User: What is the target, and where does the binder sit on it?

Model: The target is a LysR-family regulatory helix-turn-helix protein from Pseudomonadota, possibly just one domain of it. The site spans helices bearing several nonpolar side chains and a neighbouring stretch of strands and loops rich in arginine and threonine.

User: The binder is an antibody Fv, and these are the starting sequences.

Target: MGLDDALIFTRVVEQHSFTSAAVTLGMQKSTVSRRIAQLEERLGVRLLNRTTRKLRLTEVGQAYYERCRQIM

Binder: VH: EVQLVQSGAEVKKPGSSVKVSCKASGGSFSDYELSWVRQAPGQGLEWMGAIDPGDGDTNYAQKFQGRVTITADESTSTAYMELSSLRSEDTAVYYCARGRDYRIPLGYWGQGTLVTVSS VL: NFMLTQPHSVSESPGKTVTISCTRSSGSIDSEFVQWYQQRPGSAPTTVIYEDSQRPSGVPDRFSGSIDSSSNSASLTISGLKTEDEADYYCQSLDTSVGYVIFGGGTKLTVL

Here is the predicted structure of the unmutated complex.
Amino acid sequence: MGLDDALIFTRVVEQHSFTSAAVTLGMQKSTVSRRIAQLEERLGVRLLNRTTRKLRLTEVGQAYYERCRQIM
Amino acid sequence: EVQLVQSGAEVKKPGSSVKVSCKASGGSFSDYELSWVRQAPGQGLEWMGAIDPGDGDTNYAQKFQGRVTITADESTSTAYMELSSLRSEDTAVYYCARGRDYRIPLGYWGQGTLVTVSS
Amino acid sequence: NFMLTQPHSVSESPGKTVTISCTRSSGSIDSEFVQWYQQRPGSAPTTVIYEDSQRPSGVPDRFSGSIDSSSNSASLTISGLKTEDEADYYCQSLDTSVGYVIFGGGTKLTVL
């Protein structure tokens, strides 16, 4: 379903961390990561980039985040 | 399927430099951070640094700061690691490793390049 | 920076189960995901566990990973040991304060 996944994604973006979002949502961080991966698969796009330094939105991810914020 | 093919073994004298190449094929070169990892004989894995080929941003482990330079050439899908002021303790196998997807950060590895530093 | 400490070696008989520990020296093991790599002699490492407990496709389900927050450690468990599991194993995590990849010291698994 899209609503719960949108909330999870939004929290990860706002907190810049799977771990911090997981604590806030009462979830395990592996579940947060899996749910976002499943969301990306359903949408057919990558929303996040992960490097050794940071977690970043892709260009599409930024647009998706702004839409999610408007709904919530 | 992504493959990382590295340049051949090298023998170097102390005080010189070495430049190892890592050519990627079968995937998008710019989408994933590429790391260099070395392993001295009989020792563990040691991360040296990484490059984001999309913007050229580099990050080096403190131990190698000032001696290592990592670069990427997007047009040839090739990354390079140059290590200067070589010492005998730099004798190691040097690996490039790249993300497979955003969840598997070092999912593809090159075959390794032996660099031997001896007088 | 933190260190990841592994036992230098472990051994066990075919068919049995072995667990390799990976203890983080400072900060929480839960801060970042832990990966595990297998390295056979003369070969490059390959990923056997990512994101604490996930297996890449092609890795047998007898390989499992776990986190123990109370001991600040990660574990790789290999059940039904086979002789081809004889290899060196490394845990790995990130130190996002400086953007470094941190490897454990490595564990040599011998299957007797």

Model: All structures and outcomes here are computed from models of the interface, not measured. Binder residues are marked HC for heavy chain or LC for light chain, and unmarked residues are the target's. Numbering runs sequentially along each chain. Each variant builds on the best design so far, the incumbent.

User: Can the variant with LC aspartate 52 to isoleucine out-bind the starting design?

Model: No, it is predicted to tie. In CDR-L2, LC Asp52 forms a salt bridge with Lys29, which isoleucine only grazes. LC Asp30 picks up a bridge to that lysine, perhaps compensating. The starting design remains the incumbent.

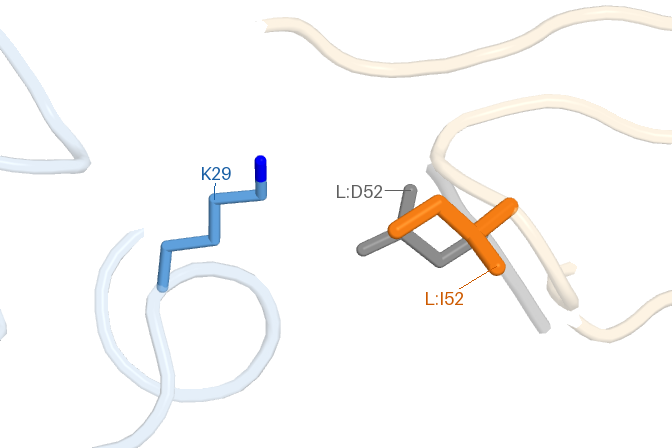
LC aspartate 52 to isoleucine is shown with the old side chain gray, the new one orange and target Lys29 blue. Only one of the repeated predictions is pictured each time, with dashes for its possible hydrogen bonds; the text follows the consensus of the predictions, so the two can differ.

User: Suppose HC aspartate 52 to glutamine and HC tyrosine 102 to tryptophan are introduced together. What happens to binding?

Model: The models predict little change, so neither is kept. In CDR-H3, HC Tyr102 rests against Ala37 and Glu40 and hydrogen-bonds to the Ala37 backbone. Tryptophan bonds to Glu40 instead and also reaches Phe18, Ser33, Ile36, Leu48 and Arg50. In CDR-H2, glutamine trades a salt bridge with Arg56 for contact with Thr51. Gains and losses may cancel.

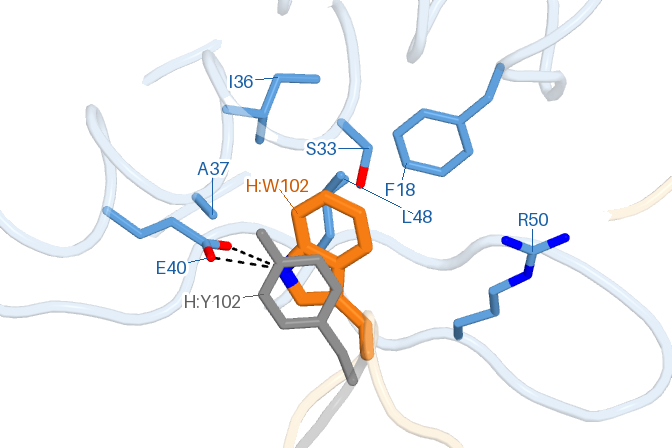
HC tyrosine 102 to tryptophan is shown among target Phe18, Ile36, Ala37, Glu40 and Leu48.

User: Does HC tyrosine 102 to methionine make the binder stickier?

Model: No, it is modelled as about equally sticky, and the incumbent stays. Methionine gives up the Ala37 hydrogen bond and the Glu40 contact, but reaches nonpolar Phe18, Ile36 and Leu48, while its backbone bonds to Arg50. The exchange appears roughly even.

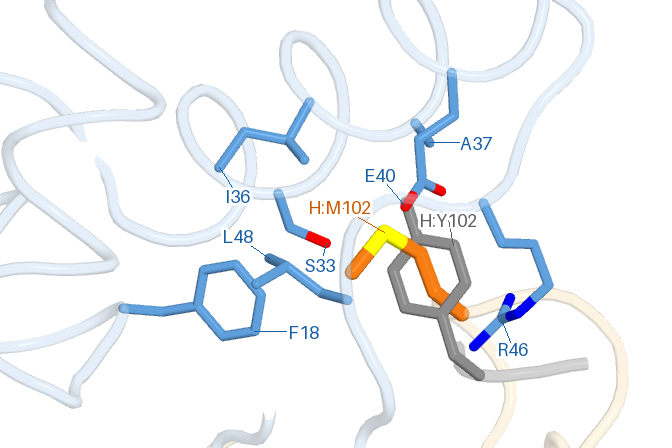
HC tyrosine 102 to methionine is shown with target Phe18, Ile36, Ala37 and Leu48.

User: Does HC tyrosine 102 to glutamine, with LC glutamate 51 to leucine, strengthen the binder's hold?

Model: No, predicted binding gets weaker. Glutamine touches Leu48 but loses tyrosine's contacts with Ala37 and Glu40. In CDR-L2, leucine cannot make glutamate's hydrogen bond to Ser33. Either loss could be responsible, and both substitutions are dropped.

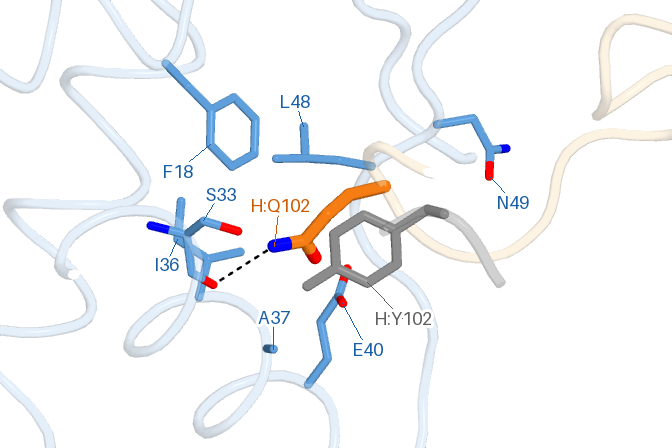
HC tyrosine 102 to glutamine is shown near target Ala37, Glu40 and Leu48.

User: Can the LC aspartate 30 to asparagine variant out-bind the incumbent?

Model: No, the prediction is a tie, so aspartate stays. This CDR-L1 residue bonds to Lys29 through its backbone, which either side chain allows. A backbone hydrogen bond also appears from HC Asp31 to Asn49, without evident benefit.

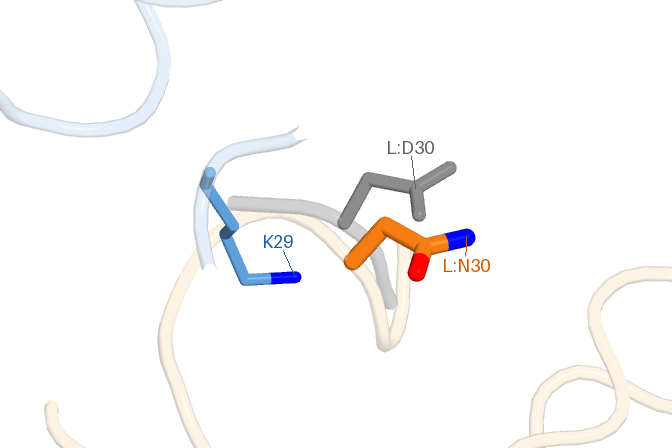
LC aspartate 30 to asparagine is shown beside target Lys29.

User: Suppose the substitution is HC glutamate 33 to threonine. How does binding respond?

Model: It is expected to weaken. In CDR-H1, HC Glu33 lies against Thr51 and Thr52, hydrogen-bonding to both the side chain and backbone of Thr52. Threonine only brushes this loop, probably because it is too short to make those bonds. Glutamate stays.

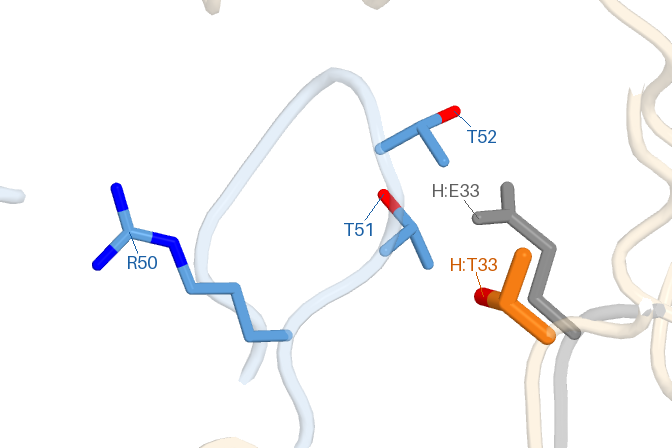
HC glutamate 33 to threonine is shown with target Arg50, Thr51 and Thr52.

User: Does HC glycine 99 to glutamine make the binder stickier?

Model: Yes, it is predicted to be stickier. This CDR-H3 glycine has no lasting target contact, whereas glutamine hydrogen-bonds to the Arg50 backbone. That anchor seems to outweigh a lost bond between the HC Thr58 backbone and Arg53. This variant becomes the incumbent.

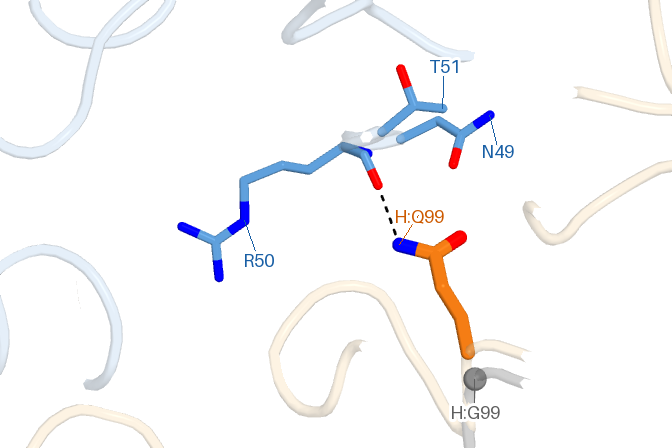
HC glycine 99 to glutamine is shown alongside target Asn49, Arg50 and Thr51.

User: Does HC aspartate 57 to alanine strengthen the hold on the target?

Model: No, computed binding stays roughly where it is. This CDR-H2 aspartate forms salt bridges with Arg53 and Lys54, and alanine loses both. Such bridges may barely repay the cost of shedding water from their charges. The incumbent keeps aspartate.

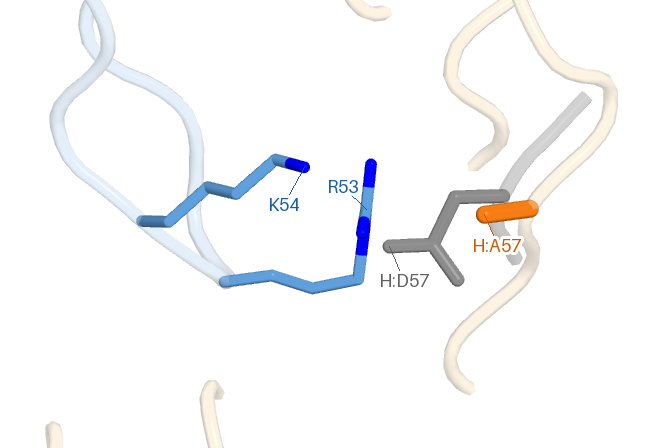
HC aspartate 57 to alanine is shown with target Arg53 and Lys54.

User: Can a variant combining HC threonine 58 to valine and LC aspartate 52 to glutamate out-bind the incumbent?

Model: Yes, in the predictions it can. In CDR-H2, valine skims Arg53 just as threonine does, while the longer LC Glu52 preserves the salt bridge with Lys29. Elsewhere, LC Asp30 gains a bridge to Lys29 and HC Tyr32 a hydrogen bond to Arg46. These indirect changes may explain the gain, but neither substitution can be credited alone. Both carry forward.

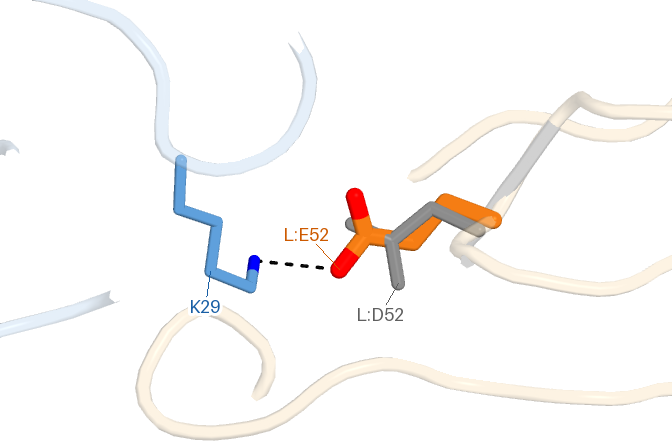
LC aspartate 52 to glutamate is shown next to target Lys29.

User: Suppose HC aspartate 31 to leucine comes with LC glutamate 51 to lysine. What happens?

Model: Modelled binding weakens, and neither is kept. In CDR-H1, leucine loses aspartate's salt bridge with Arg46 and its backbone bond to Asn49. Lysine still hydrogen-bonds to Ser33, while HC Arg103 ends up near the like-charged Arg46. Making the binder more positive plausibly suits this basic site poorly, though the substitutions' effects cannot be separated.

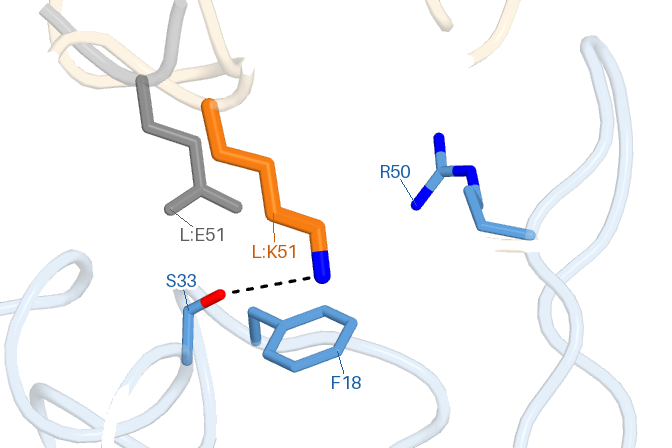
LC glutamate 51 to lysine is shown with target Phe18, Ser33 and Arg50.

User: Does HC tyrosine 102 to glutamate make the binder stickier?

Model: No, it is predicted to be far less sticky. In the current incumbent, HC Tyr102 nestles against Phe18, Glu40, Asn49 and Arg50 and hydrogen-bonds to Glu40. Glutamate keeps the Arg50 contacts and gains a salt bridge with Arg46, but loses the rest. A charge apparently cannot replace the ring in this partly nonpolar pocket, so tyrosine stays.

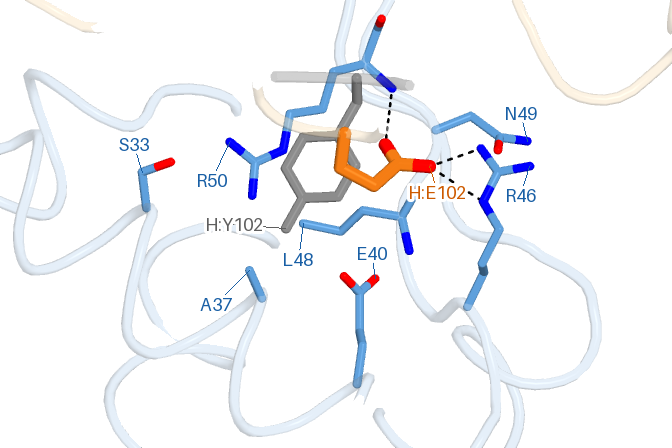
HC tyrosine 102 to glutamate is shown among target Glu40, Arg46, Asn49 and Arg50.

User: Does LC leucine 94 to phenylalanine strengthen the binder's grip?

Model: No, binding is computed to get weaker, so leucine stays. Both side chains touch Thr52 from CDR-L3, and the contacts do not explain the difference.

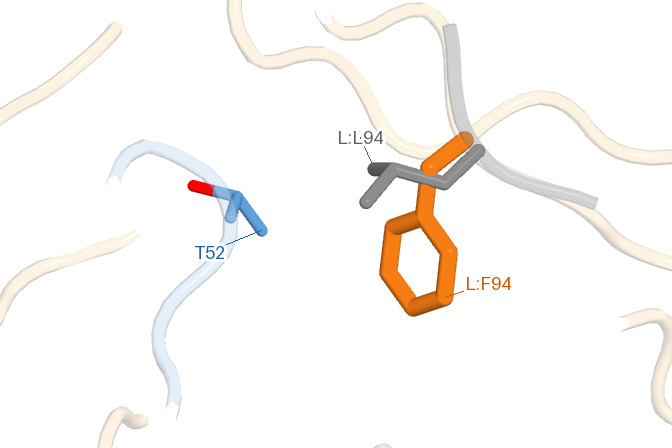
LC leucine 94 to phenylalanine is shown against target Thr52.

User: Can the HC tyrosine 102 to aspartate variant out-bind the incumbent?

Model: No, it is predicted to fall short and is set aside. Aspartate bridges to Arg46, but loses the Phe18 contact and the backbone bond to Arg50, and brings its negative charge near Glu40. As with glutamate, an acid seems ill suited here despite the nearby arginines.

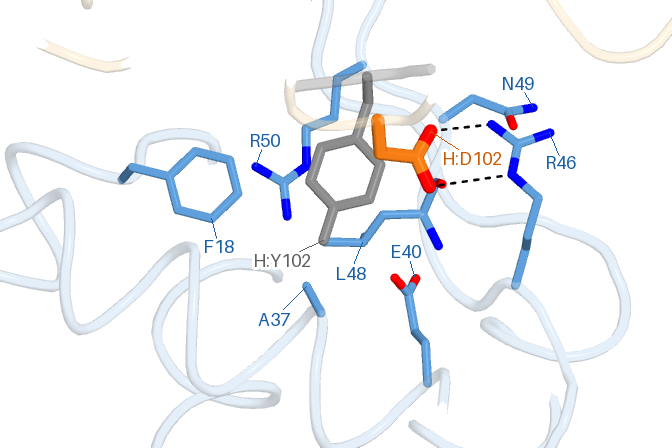
HC tyrosine 102 to aspartate is shown with target Phe18, Glu40, Arg46 and Arg50.

User: Suppose HC glutamate 33 to glutamine is paired with LC glutamate 32 to aspartate. What becomes of binding?

Model: Little change is expected, and the incumbent stands. Glutamine preserves the packing and hydrogen bonds at Thr51 and Thr52, suggesting that reach and polarity matter more there than charge. In CDR-L1, glutamate hardly meets Thr19 and Lys29, while aspartate forms a salt bridge with Arg50, with no net gain for the pair.

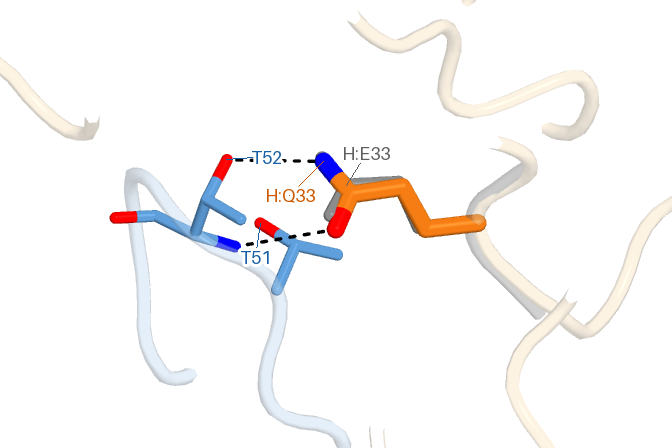
HC glutamate 33 to glutamine is shown beside target Thr51 and Thr52.

User: Does HC tyrosine 102 to phenylalanine make the binder stickier?

Model: Yes, it is modelled as stickier and becomes the incumbent. Removing the hydroxyl costs the hydrogen bond to Glu40, but the ring now meets Ile36, Ala37 and Leu48 as well as Phe18, and the backbone bond to Arg50 survives. HC Gln99 also gains a bond to Asn49. Methionine and tryptophan reach this patch too, yet their variants only tie, so a compact nonpolar ring may fit best. That is tentative, since those variants build on an earlier incumbent and tryptophan comes with another substitution.

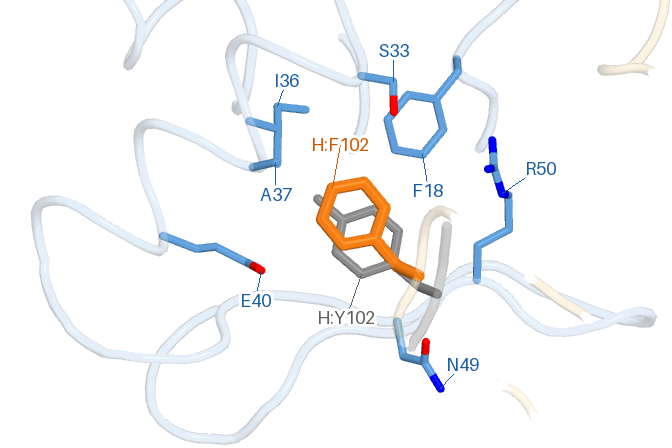
HC tyrosine 102 to phenylalanine is shown among target Phe18, Ile36, Ala37, Glu40 and Arg50.

User: Which design is best overall?

Model: It combines HC threonine 58 to valine, HC glycine 99 to glutamine, HC tyrosine 102 to phenylalanine and LC aspartate 52 to glutamate. It is predicted to bind far better than the start, with a confidently modelled interface.

Final design: VH: EVQLVQSGAEVKKPGSSVKVSCKASGGSFSDYELSWVRQAPGQGLEWMGAIDPGDGDVNYAQKFQGRVTITADESTSTAYMELSSLRSEDTAVYYCARQRDFRIPLGYWGQGTLVTVSS VL: NFMLTQPHSVSESPGKTVTISCTRSSGSIDSEFVQWYQQRPGSAPTTVIYEESQRPSGVPDRFSGSIDSSSNSASLTISGLKTEDEADYYCQSLDTSVGYVIFGGGTKLTVL

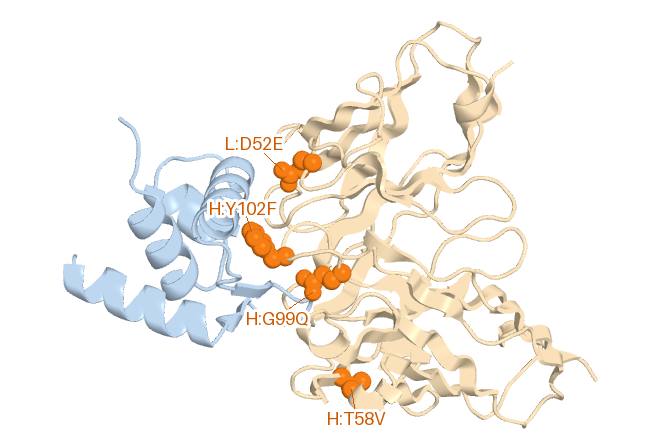
The whole final complex is shown with the target pale blue, the binder pale orange and side chains that differ from the start as orange spheres.

User: What does this target want from a binder?

Model: The predictions favor a nonpolar ring surrounded by polar anchors. HC Phe102 covers the patch formed by Phe18, Ile36, Ala37 and Leu48. Long hydrogen-bonding side chains suit the adjoining strand and loop, with HC Gln99 reaching Asn49 and the Arg50 backbone, and glutamate or glutamine at HC 33 holding Thr52.

Acidic side chains meet the surrounding positive charges: HC Asp31 pairs with Arg46, HC Asp52 with Arg56, LC Glu51 with Arg50 and LC Glu52 with Lys29. LC Glu52 is supported only together with HC Val58, and some salt bridges, such as those of HC Asp57, appear dispensable.

The predictions disfavor an acid at HC 102, the short threonine at HC 33 and the bulkier phenylalanine at LC 94. They also caution against leucine or lysine at LC 51, leucine at HC 31 and glutamine at HC 102, although that evidence comes only from paired substitutions.